Designing an antibody against a heavy-metal-associated domain

An arginine stands on a helix of the target, about one turn from a glutamate and beside a loop and strands dotted with histidines. The target is a heavy-metal-associated domain-containing protein from Thermithiobacillus, and the binder is an antibody Fv. Nothing here has been tested at the bench: all structures and effects on binding are a model's predictions.

Target sequence: MYAKLQIIGMKDEQAAQTAEQALRQVHGVEHAQVNFQEGTAEVEMAPHLSTQLLMRALGEAGFGAQPLAD

Starting antibody: VH: QVQLVQSGAEVKKPGASVKVSCKASGYTFTDRFMHWVRQAPGQGLEWMGTIYPGNGDTNYAQKFQGRVSMTRDTSTSTVYMELSSLRYEDTAVYYCARVGLSGDGGGGGYSGGAFGYWGQGTLVTVSS VL: QSVLTQPASVSGSPGQSITISCTGTSSDIGYNKYISWYQQHPGKAPKLMIYEASKRPSGVSSRFSGSKSGNTASLTISGLQAEDEADYYCFSKLIRKPPVFGGGTKLTVL

In silico complex, binder last:
Amino acid sequence: MYAKLQIIGMKDEQAAQTAEQALRQVHGVEHAQVNFQEGTAEVEMAPHLSTQLLMRALGEAGFGAQPLAD
Amino acid sequence: QVQLVQSGAEVKKPGASVKVSCKASGYTFTDRFMHWVRQAPGQGLEWMGTIYPGNGDTNYAQKFQGRVSMTRDTSTSTVYMELSSLRYEDTAVYYCARVGLSGDGGGGGYSGGAFGYWGQGTLVTVSS
Amino acid sequence: QSVLTQPASVSGSPGQSITISCTGTSSDIGYNKYISWYQQHPGKAPKLMIYEASKRPSGVSSRFSGSKSGNTASLTISGLQAEDEADYYCFSKLIRKPPVFGGGTKLTVL
Repeated sequence: MYAKLQIIGMKDEQAAQTAEQALRQVHGVEHAQVNFQEGTAEVEMAPHLSTQLLMRALGEAGFGAQPLAD
Repeated sequence: QVQLVQSGAEVKKPGASVKVSCKASGYTFTDRFMHWVRQAPGQGLEWMGTIYPGNGDTNYAQKFQGRVSMTRDTSTSTVYMELSSLRYEDTAVYYCARVGLSGDGGGGGYSGGAFGYWGQGTLVTVSS
Repeated sequence: QSVLTQPASVSGSPGQSITISCTGTSSDIGYNKYISWYQQHPGKAPKLMIYEASKRPSGVSSRFSGSKSGNTASLTISGLQAEDEADYYCFSKLIRKPPVFGGGTKLTVL
């Protein structure tokens, strides 16, 4: 499954790396890429898992997040 | 330490199926995707697909769609790759592999990229 | 069929440096940081040598380095040793694409 997220509070490239690591640590994420310039993340994950796992992980790392529509 | 131990070599006839196992230890089995990669004699590495053992979700390379089935048994921490309708060109060493970095203690929050952990390989020979 | 092109073979003498190339598209290589290199000795599983284009896992010798310029990723081995004789594969993973291995390069140490 593919998911795209808006990330809020990503102030610099170091924060982008932190957000990327937080997403990659989520059990069931296969791959994650963060785009600092766009303020977005793209994630490949197990299809039967909830994208709420991603929101929780980013929230715990100190970021706001919301899904972007397909 | 992370270990991936595969089942032994197999000889099969064309048209048969083979089921290769990969038993994982040294980490929480349900936490990370397991990948399958094969290598025909004298050839390069070819990605076949992946399974998430937490819920059994799979993603297969298009070349193998319809012939490959990946499953897991969480009680034995084992993934399985089954390849059906075998052909001579399916003769290969089959590897299971997990993302992460060797020596990282099995934590490996790294996903979708580097395969730091590999099984020893399983030779499947398709012969008349 | 690989979309990552490697030379079929390279050779070098003990103590020399050699470089193995891996050429692809701008998306597979040029703008992609998720490039890995694997070493494989005969009869053994591949070993991860480089990840994220230039990073080494713990336990990999600093004689191995990775770099990228344009659409070409490179693995450089300095101070070549006999045990470096092996096959080497580059690897690329992009979001929403299947992972892909290069065709492999046989390194011979003469």

Residues are numbered sequentially along each chain, without an antibody numbering scheme. Each candidate makes one change to the incumbent, the best design so far, and is compared with it.

What follows from changing heavy-chain Asn59 to Leu? This CDR-H2 asparagine only grazes target Glu30. The modelled interaction gets much weaker, and the antibody cannot be placed with confidence. A greasy side chain may sit poorly beside a carboxylate, though so faint a contact hardly explains the size of the loss.

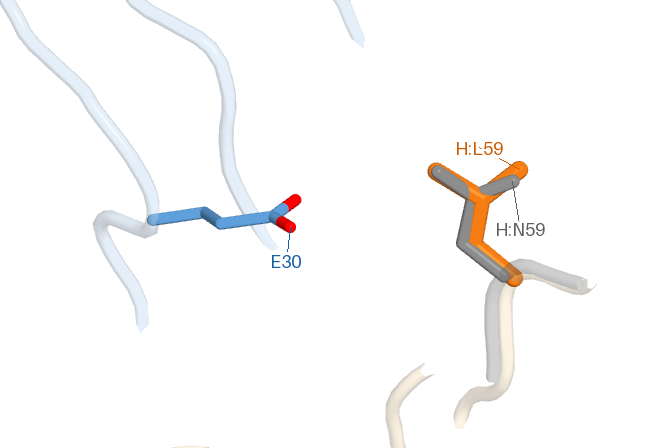
Heavy-chain Asn59 to Leu is overlaid on the earlier pose near target Glu30, with the old side chain gray, the new one orange and the target blue. The close-ups each come from a single predicted structure, whose polar contacts are dashed; only those that persist from model to model count as bonds in the text.

And if heavy-chain Asn59 goes to Gly, removing the side chain that brushes Glu30? The modelled interface deteriorates. Glycine makes no lasting contact, while heavy-chain Tyr52 stops packing on target His27 and heavy-chain Asp57 on target His48. Since both replacements fail, asparagine may help shape CDR-H2.

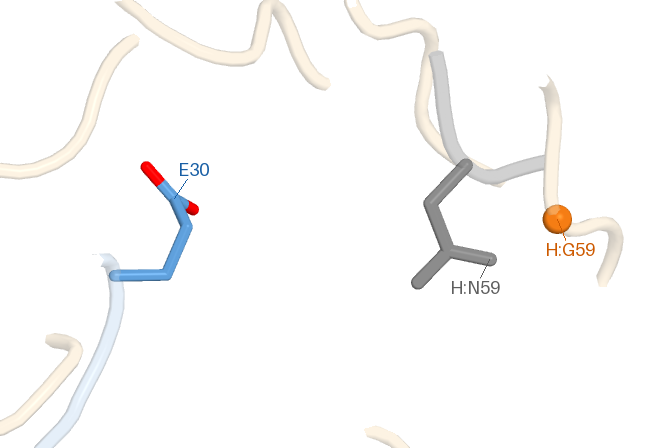
Heavy-chain Asn59 to Gly is shown with target Glu30.

How does heavy-chain Gly112 to Ser fare? This CDR-H3 glycine lightly touches target Glu30 and His31. The modelled interaction stays about level, so the change is not kept. Serine hydrogen-bonds to target Arg24 and His31 and rests against the latter, but the new bonds may merely repay the cost of shedding water.

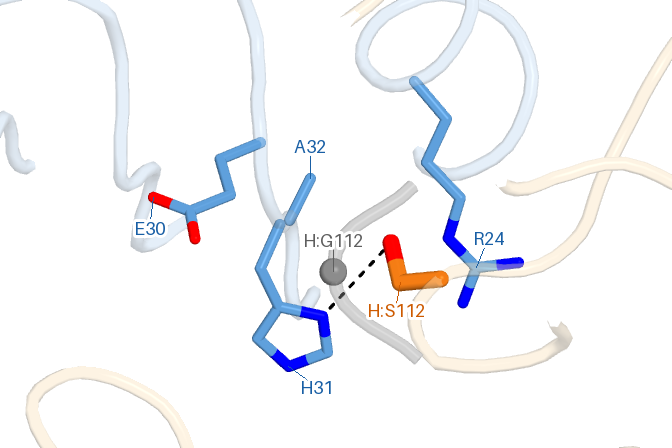
Heavy-chain Gly112 to Ser is shown with target Arg24, Glu30, His31 and Ala32.

What does heavy-chain Asp57 to Thr do? The CDR-H2 aspartate lies against target Ala46, Pro47 and His48, hydrogen-bonding to the histidine's backbone and side chain. The modelled interaction gets weaker. Threonine retains only the Pro47 contact, and heavy-chain Tyr52 loses target His27 and Leu49. The carboxylate probably secures this loop in the starting pose.

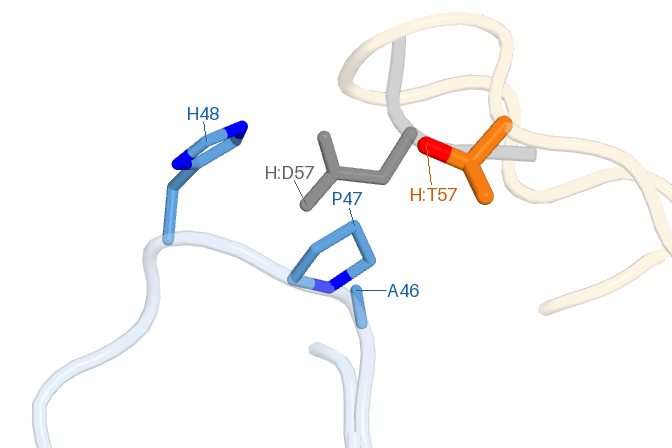
Heavy-chain Asp57 to Thr is shown with target Ala46, Pro47 and His48.

What about light-chain Lys33 to Arg? In CDR-L1, the lysine forms a salt bridge with target Glu20, close to the like charge of Arg24. The modelled interface deteriorates. Arginine keeps both relationships, yet heavy-chain Phe33 and Tyr52 lose some packing. The bulkier group may nudge the whole antibody, as the local contacts offer no explanation.

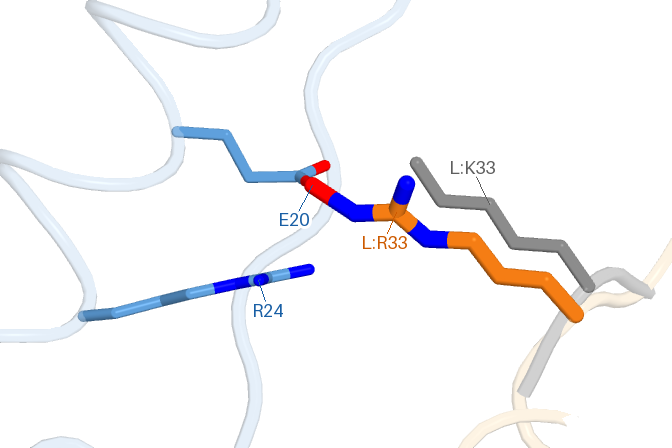
Light-chain Lys33 to Arg is shown with target Glu20 and Arg24.

What happens with heavy-chain Arg32 to Ser? This CDR-H1 arginine skims the target from Arg24 to His27. The modelled interaction gets weaker. The pose shifts, leaving serine just within reach of target Glu30. Heavy-chain His35 and Val99 pick up Glu30, but heavy-chain Asp31 loses its hydrogen bond and packing with His27, a loss that may outweigh the gains.

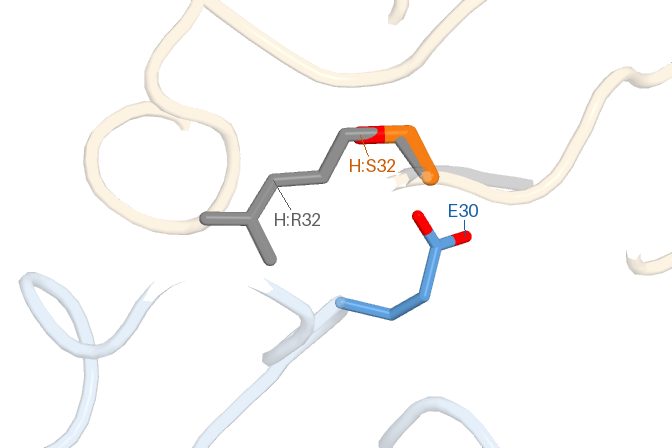
Heavy-chain Arg32 to Ser is shown near target Glu30, with the old binder laid onto the new pose.

Where does heavy-chain Asn55 to Asp lead? The CDR-H2 asparagine makes glancing contact with target Ala46, His48 and Leu49. The modelled interface deteriorates, and no reliable pose emerges. In this arrangement, a charge may be unwelcome so near nonpolar residues and the acidic heavy-chain Asp57.

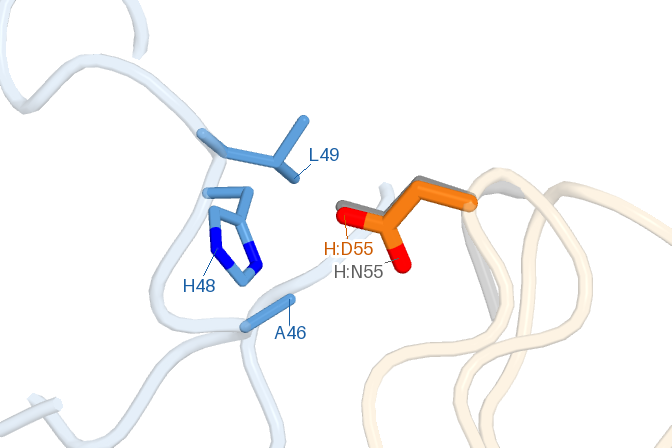
Heavy-chain Asn55 to Asp is overlaid on the earlier pose with target Ala46, His48 and Leu49.

What is the effect of heavy-chain Ser102 to Gly? This CDR-H3 serine has no stable contact with the target. The modelled interaction gets weaker. Glycine has none either, but heavy-chain Phe33 trades its packing on target Gly28, Val29 and Ala46 for contacts with Glu30 and Pro47. The effect looks indirect, perhaps a loosening of an already glycine-rich loop.

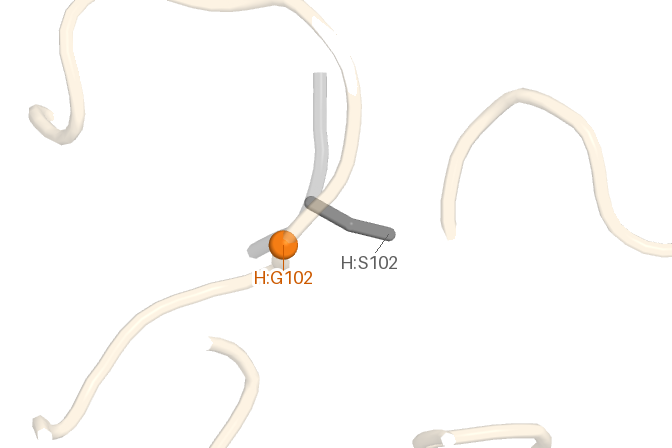
Heavy-chain Ser102 to Gly is shown with the old binder laid onto the new pose and no target residue near enough to draw.

How does light-chain Ile95 to Pro turn out? The CDR-L3 isoleucine nestles among target Tyr2, His31, Gln33, Glu42, Val43 and Glu44, and its backbone hydrogen-bonds to Gln33. The modelled interface deteriorates, with the antibody's placement left uncertain. Proline restricts the backbone and probably cannot cover the strands as isoleucine does.

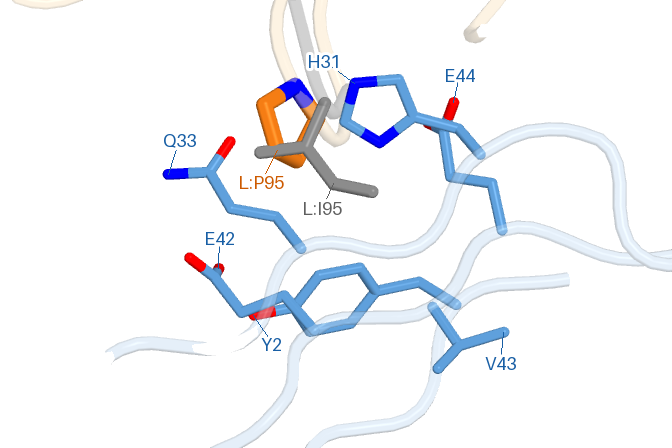
Light-chain Ile95 to Pro is shown with target Tyr2, His31, Gln33, Glu42, Val43 and Glu44.

What comes of heavy-chain Ser111 to Arg? The backbone of this CDR-H3 serine hydrogen-bonds to target His31. The modelled interaction gets weaker. That bond disappears, and the new positive charge lands near target Arg24. Repulsion is a likely cause, and contacts also rearrange along CDR-H1 and CDR-H2.

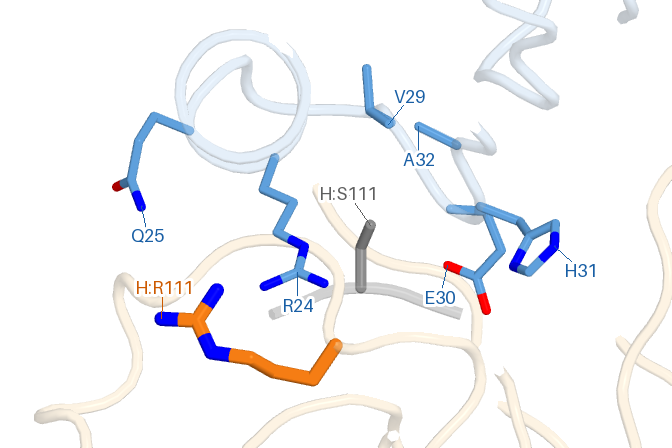
Heavy-chain Ser111 to Arg is shown with target Arg24, Glu30, His31 and their neighbours.

What if light-chain Ile95 goes to His, in that same broad contact between target Tyr2, His31 and Glu44? The modelled interface deteriorates, again without a dependable pose. A flat, polar ring, like proline, seems a poor substitute for a branched hydrocarbon here.

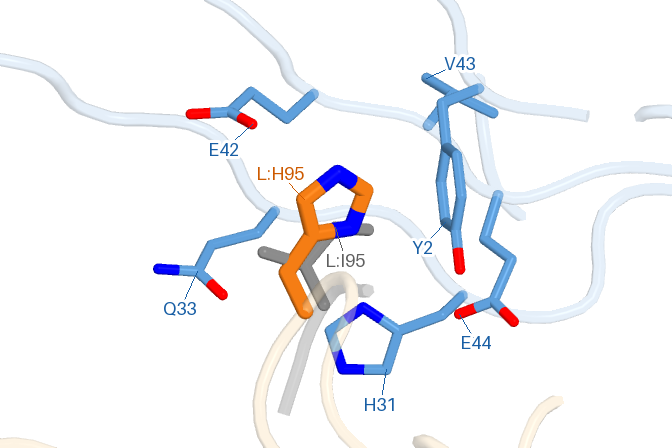
Light-chain Ile95 to His is shown with target Tyr2, His31, Gln33, Glu42, Val43 and Glu44.

What does light-chain Glu52 to Ile bring? This CDR-L2 glutamate forms a salt bridge with target Arg24. The modelled interaction gets far weaker, and no position for the antibody can be trusted. Isoleucine cannot pair with the arginine, which presumably leaves its charge unbalanced next to light-chain Lys33.

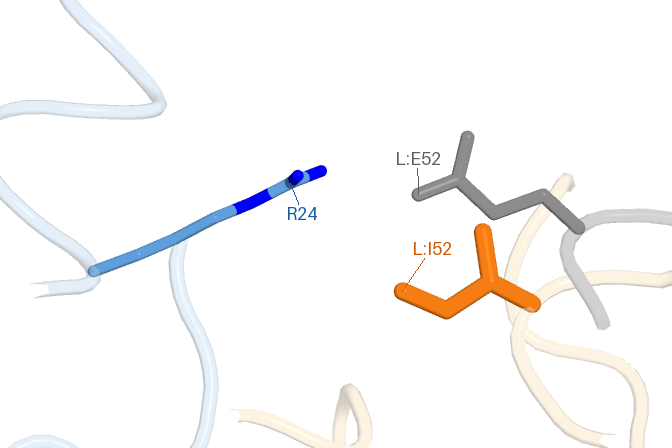
Light-chain Glu52 to Ile is shown with target Arg24.

How does heavy-chain Phe33 to Ser play out? The CDR-H1 ring lies across target Gly28, Val29, Glu30 and Ala46. The modelled interface improves, and this candidate becomes the incumbent. Serine hydrogen-bonds to Glu30 through both backbone and side chain. The pose shifts: heavy-chain Tyr52 leaves target His27 and Gly28 to join heavy-chain Asn55 on Pro47, and heavy-chain Val99 settles against Glu30. A small hydroxyl side chain probably lets the glutamate come close and find polar partners.

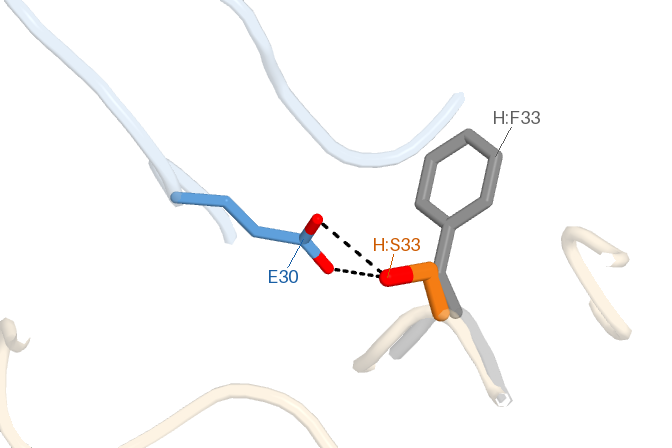
Heavy-chain Phe33 to Ser is shown with target Glu30, with the old binder laid onto the new pose.

What results from heavy-chain Tyr110 to Gly? In the new incumbent, this CDR-H3 tyrosine presses against target Arg24, Val29, Glu30 and His31 and hydrogen-bonds to the backbone of Ala32. The modelled interaction gets weaker. Glycine's backbone forms hydrogen bonds with Arg24, but these apparently cannot replace the ring's broad coverage and its bond to Ala32.

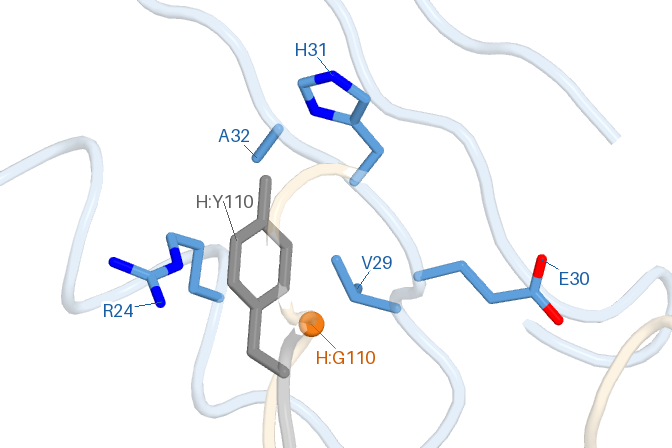
Heavy-chain Tyr110 to Gly is shown with target Arg24, Val29, Glu30, His31 and Ala32.

And heavy-chain Arg32 to His? The arginine now brushes the target from His27 to Glu30. The modelled interaction gets stronger, and the change joins Ser33 in the incumbent. Histidine only grazes His27 and Glu30, so contacts do not explain the gain. A compact ring may support CDR-H1 in a way serine did not, although serine was tried with Phe33 still present.

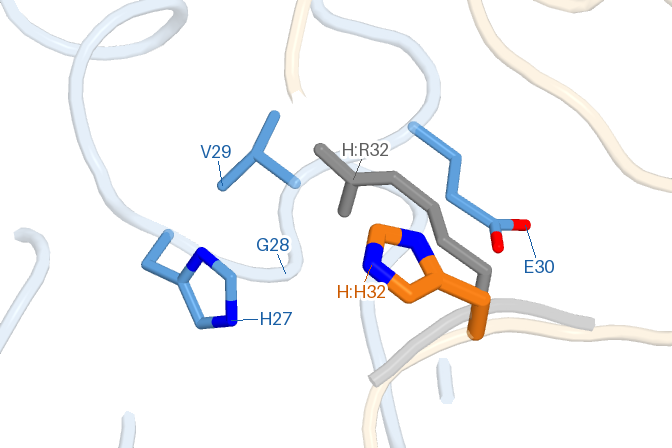
Heavy-chain Arg32 to His is shown with target His27, Gly28, Val29 and Glu30.

What does heavy-chain Asn55 to Asp do in this setting, where the asparagine rests on target Pro47? The modelled interface is essentially unchanged, and the incumbent stays. Aspartate, similar in shape, rests on Pro47 too. The same change was harmful earlier, which suggests that the shifted pose gives the charge more tolerant surroundings.

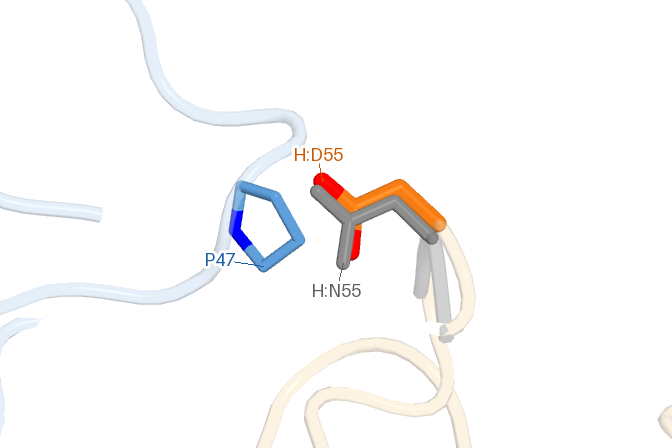
Heavy-chain Asn55 to Asp is shown with target Pro47.

What happens when heavy-chain Ser33 goes to Phe, the starting residue? Serine holds target Glu30 through its backbone and hydroxyl. The modelled interface deteriorates sharply. The ring sits on target Pro47, the bonds to Glu30 vanish, heavy-chain Asn55 loses Pro47 and heavy-chain Asp31 loses His27. This supports the inference that the position needs a small polar side chain, also with His32 beside it.

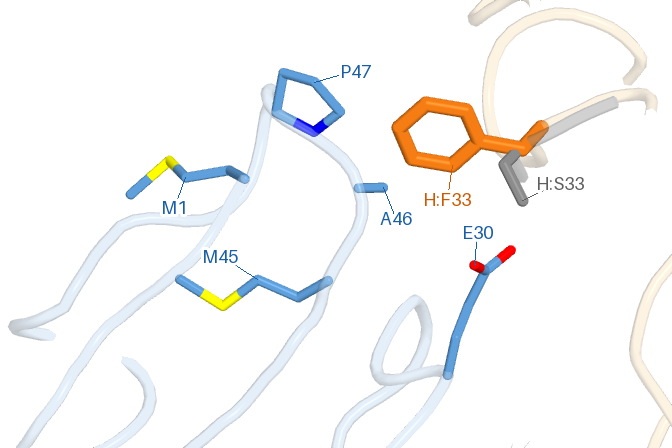
Heavy-chain Ser33 to Phe is shown with target Met1, Glu30, Met45, Ala46 and Pro47.

The best design overall carries heavy-chain Phe33 to Ser and Arg32 to His. Its modelled interaction is far stronger than that of the start, though the predicted interface is only moderately confident.

Final antibody: VH: QVQLVQSGAEVKKPGASVKVSCKASGYTFTDHSMHWVRQAPGQGLEWMGTIYPGNGDTNYAQKFQGRVSMTRDTSTSTVYMELSSLRYEDTAVYYCARVGLSGDGGGGGYSGGAFGYWGQGTLVTVSS VL: QSVLTQPASVSGSPGQSITISCTGTSSDIGYNKYISWYQQHPGKAPKLMIYEASKRPSGVSSRFSGSKSGNTASLTISGLQAEDEADYYCFSKLIRKPPVFGGGTKLTVL

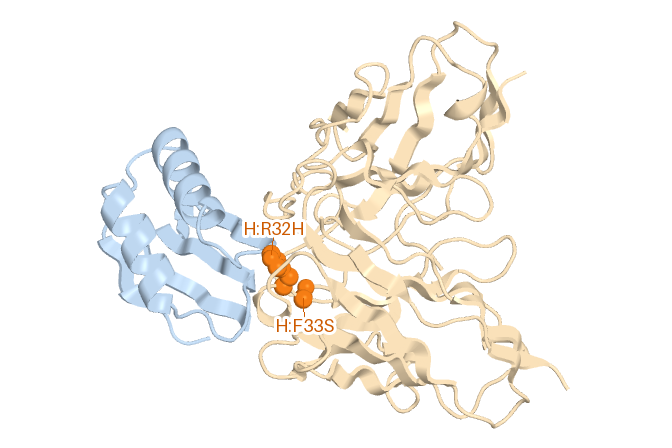
The whole final complex is shown with the target pale blue, the binder pale orange and the side chains that differ from the start as orange spheres.

The predictions favor a binder that meets the target's charges closely. Target Arg24 wants an acidic partner at light-chain 52, and Glu20 pairs better with lysine than arginine at light-chain 33. Target Glu30 suits a small hydrogen-bonding residue at heavy-chain 33, with histidine preferred next door. Tyrosine at heavy-chain 110 covers Arg24, Glu30 and His31, while the branched, nonpolar isoleucine at light-chain 95 covers the strands. Other contacts in the final model were not varied directly: heavy-chain Asp31 with target His27 and His48, heavy-chain Tyr52 with Pro47, and light-chain Tyr34, Lys93 and Arg96 with Glu20, Glu44 and Asp70 respectively.

The predictions argue against adding positive charge near target Arg24, placing a bulky ring at heavy-chain 33, or stripping the ring from heavy-chain 110. In the starting pose they also favor keeping heavy-chain Asp57, Asn59 and Ser102, even though the last two have little or no contact with the target.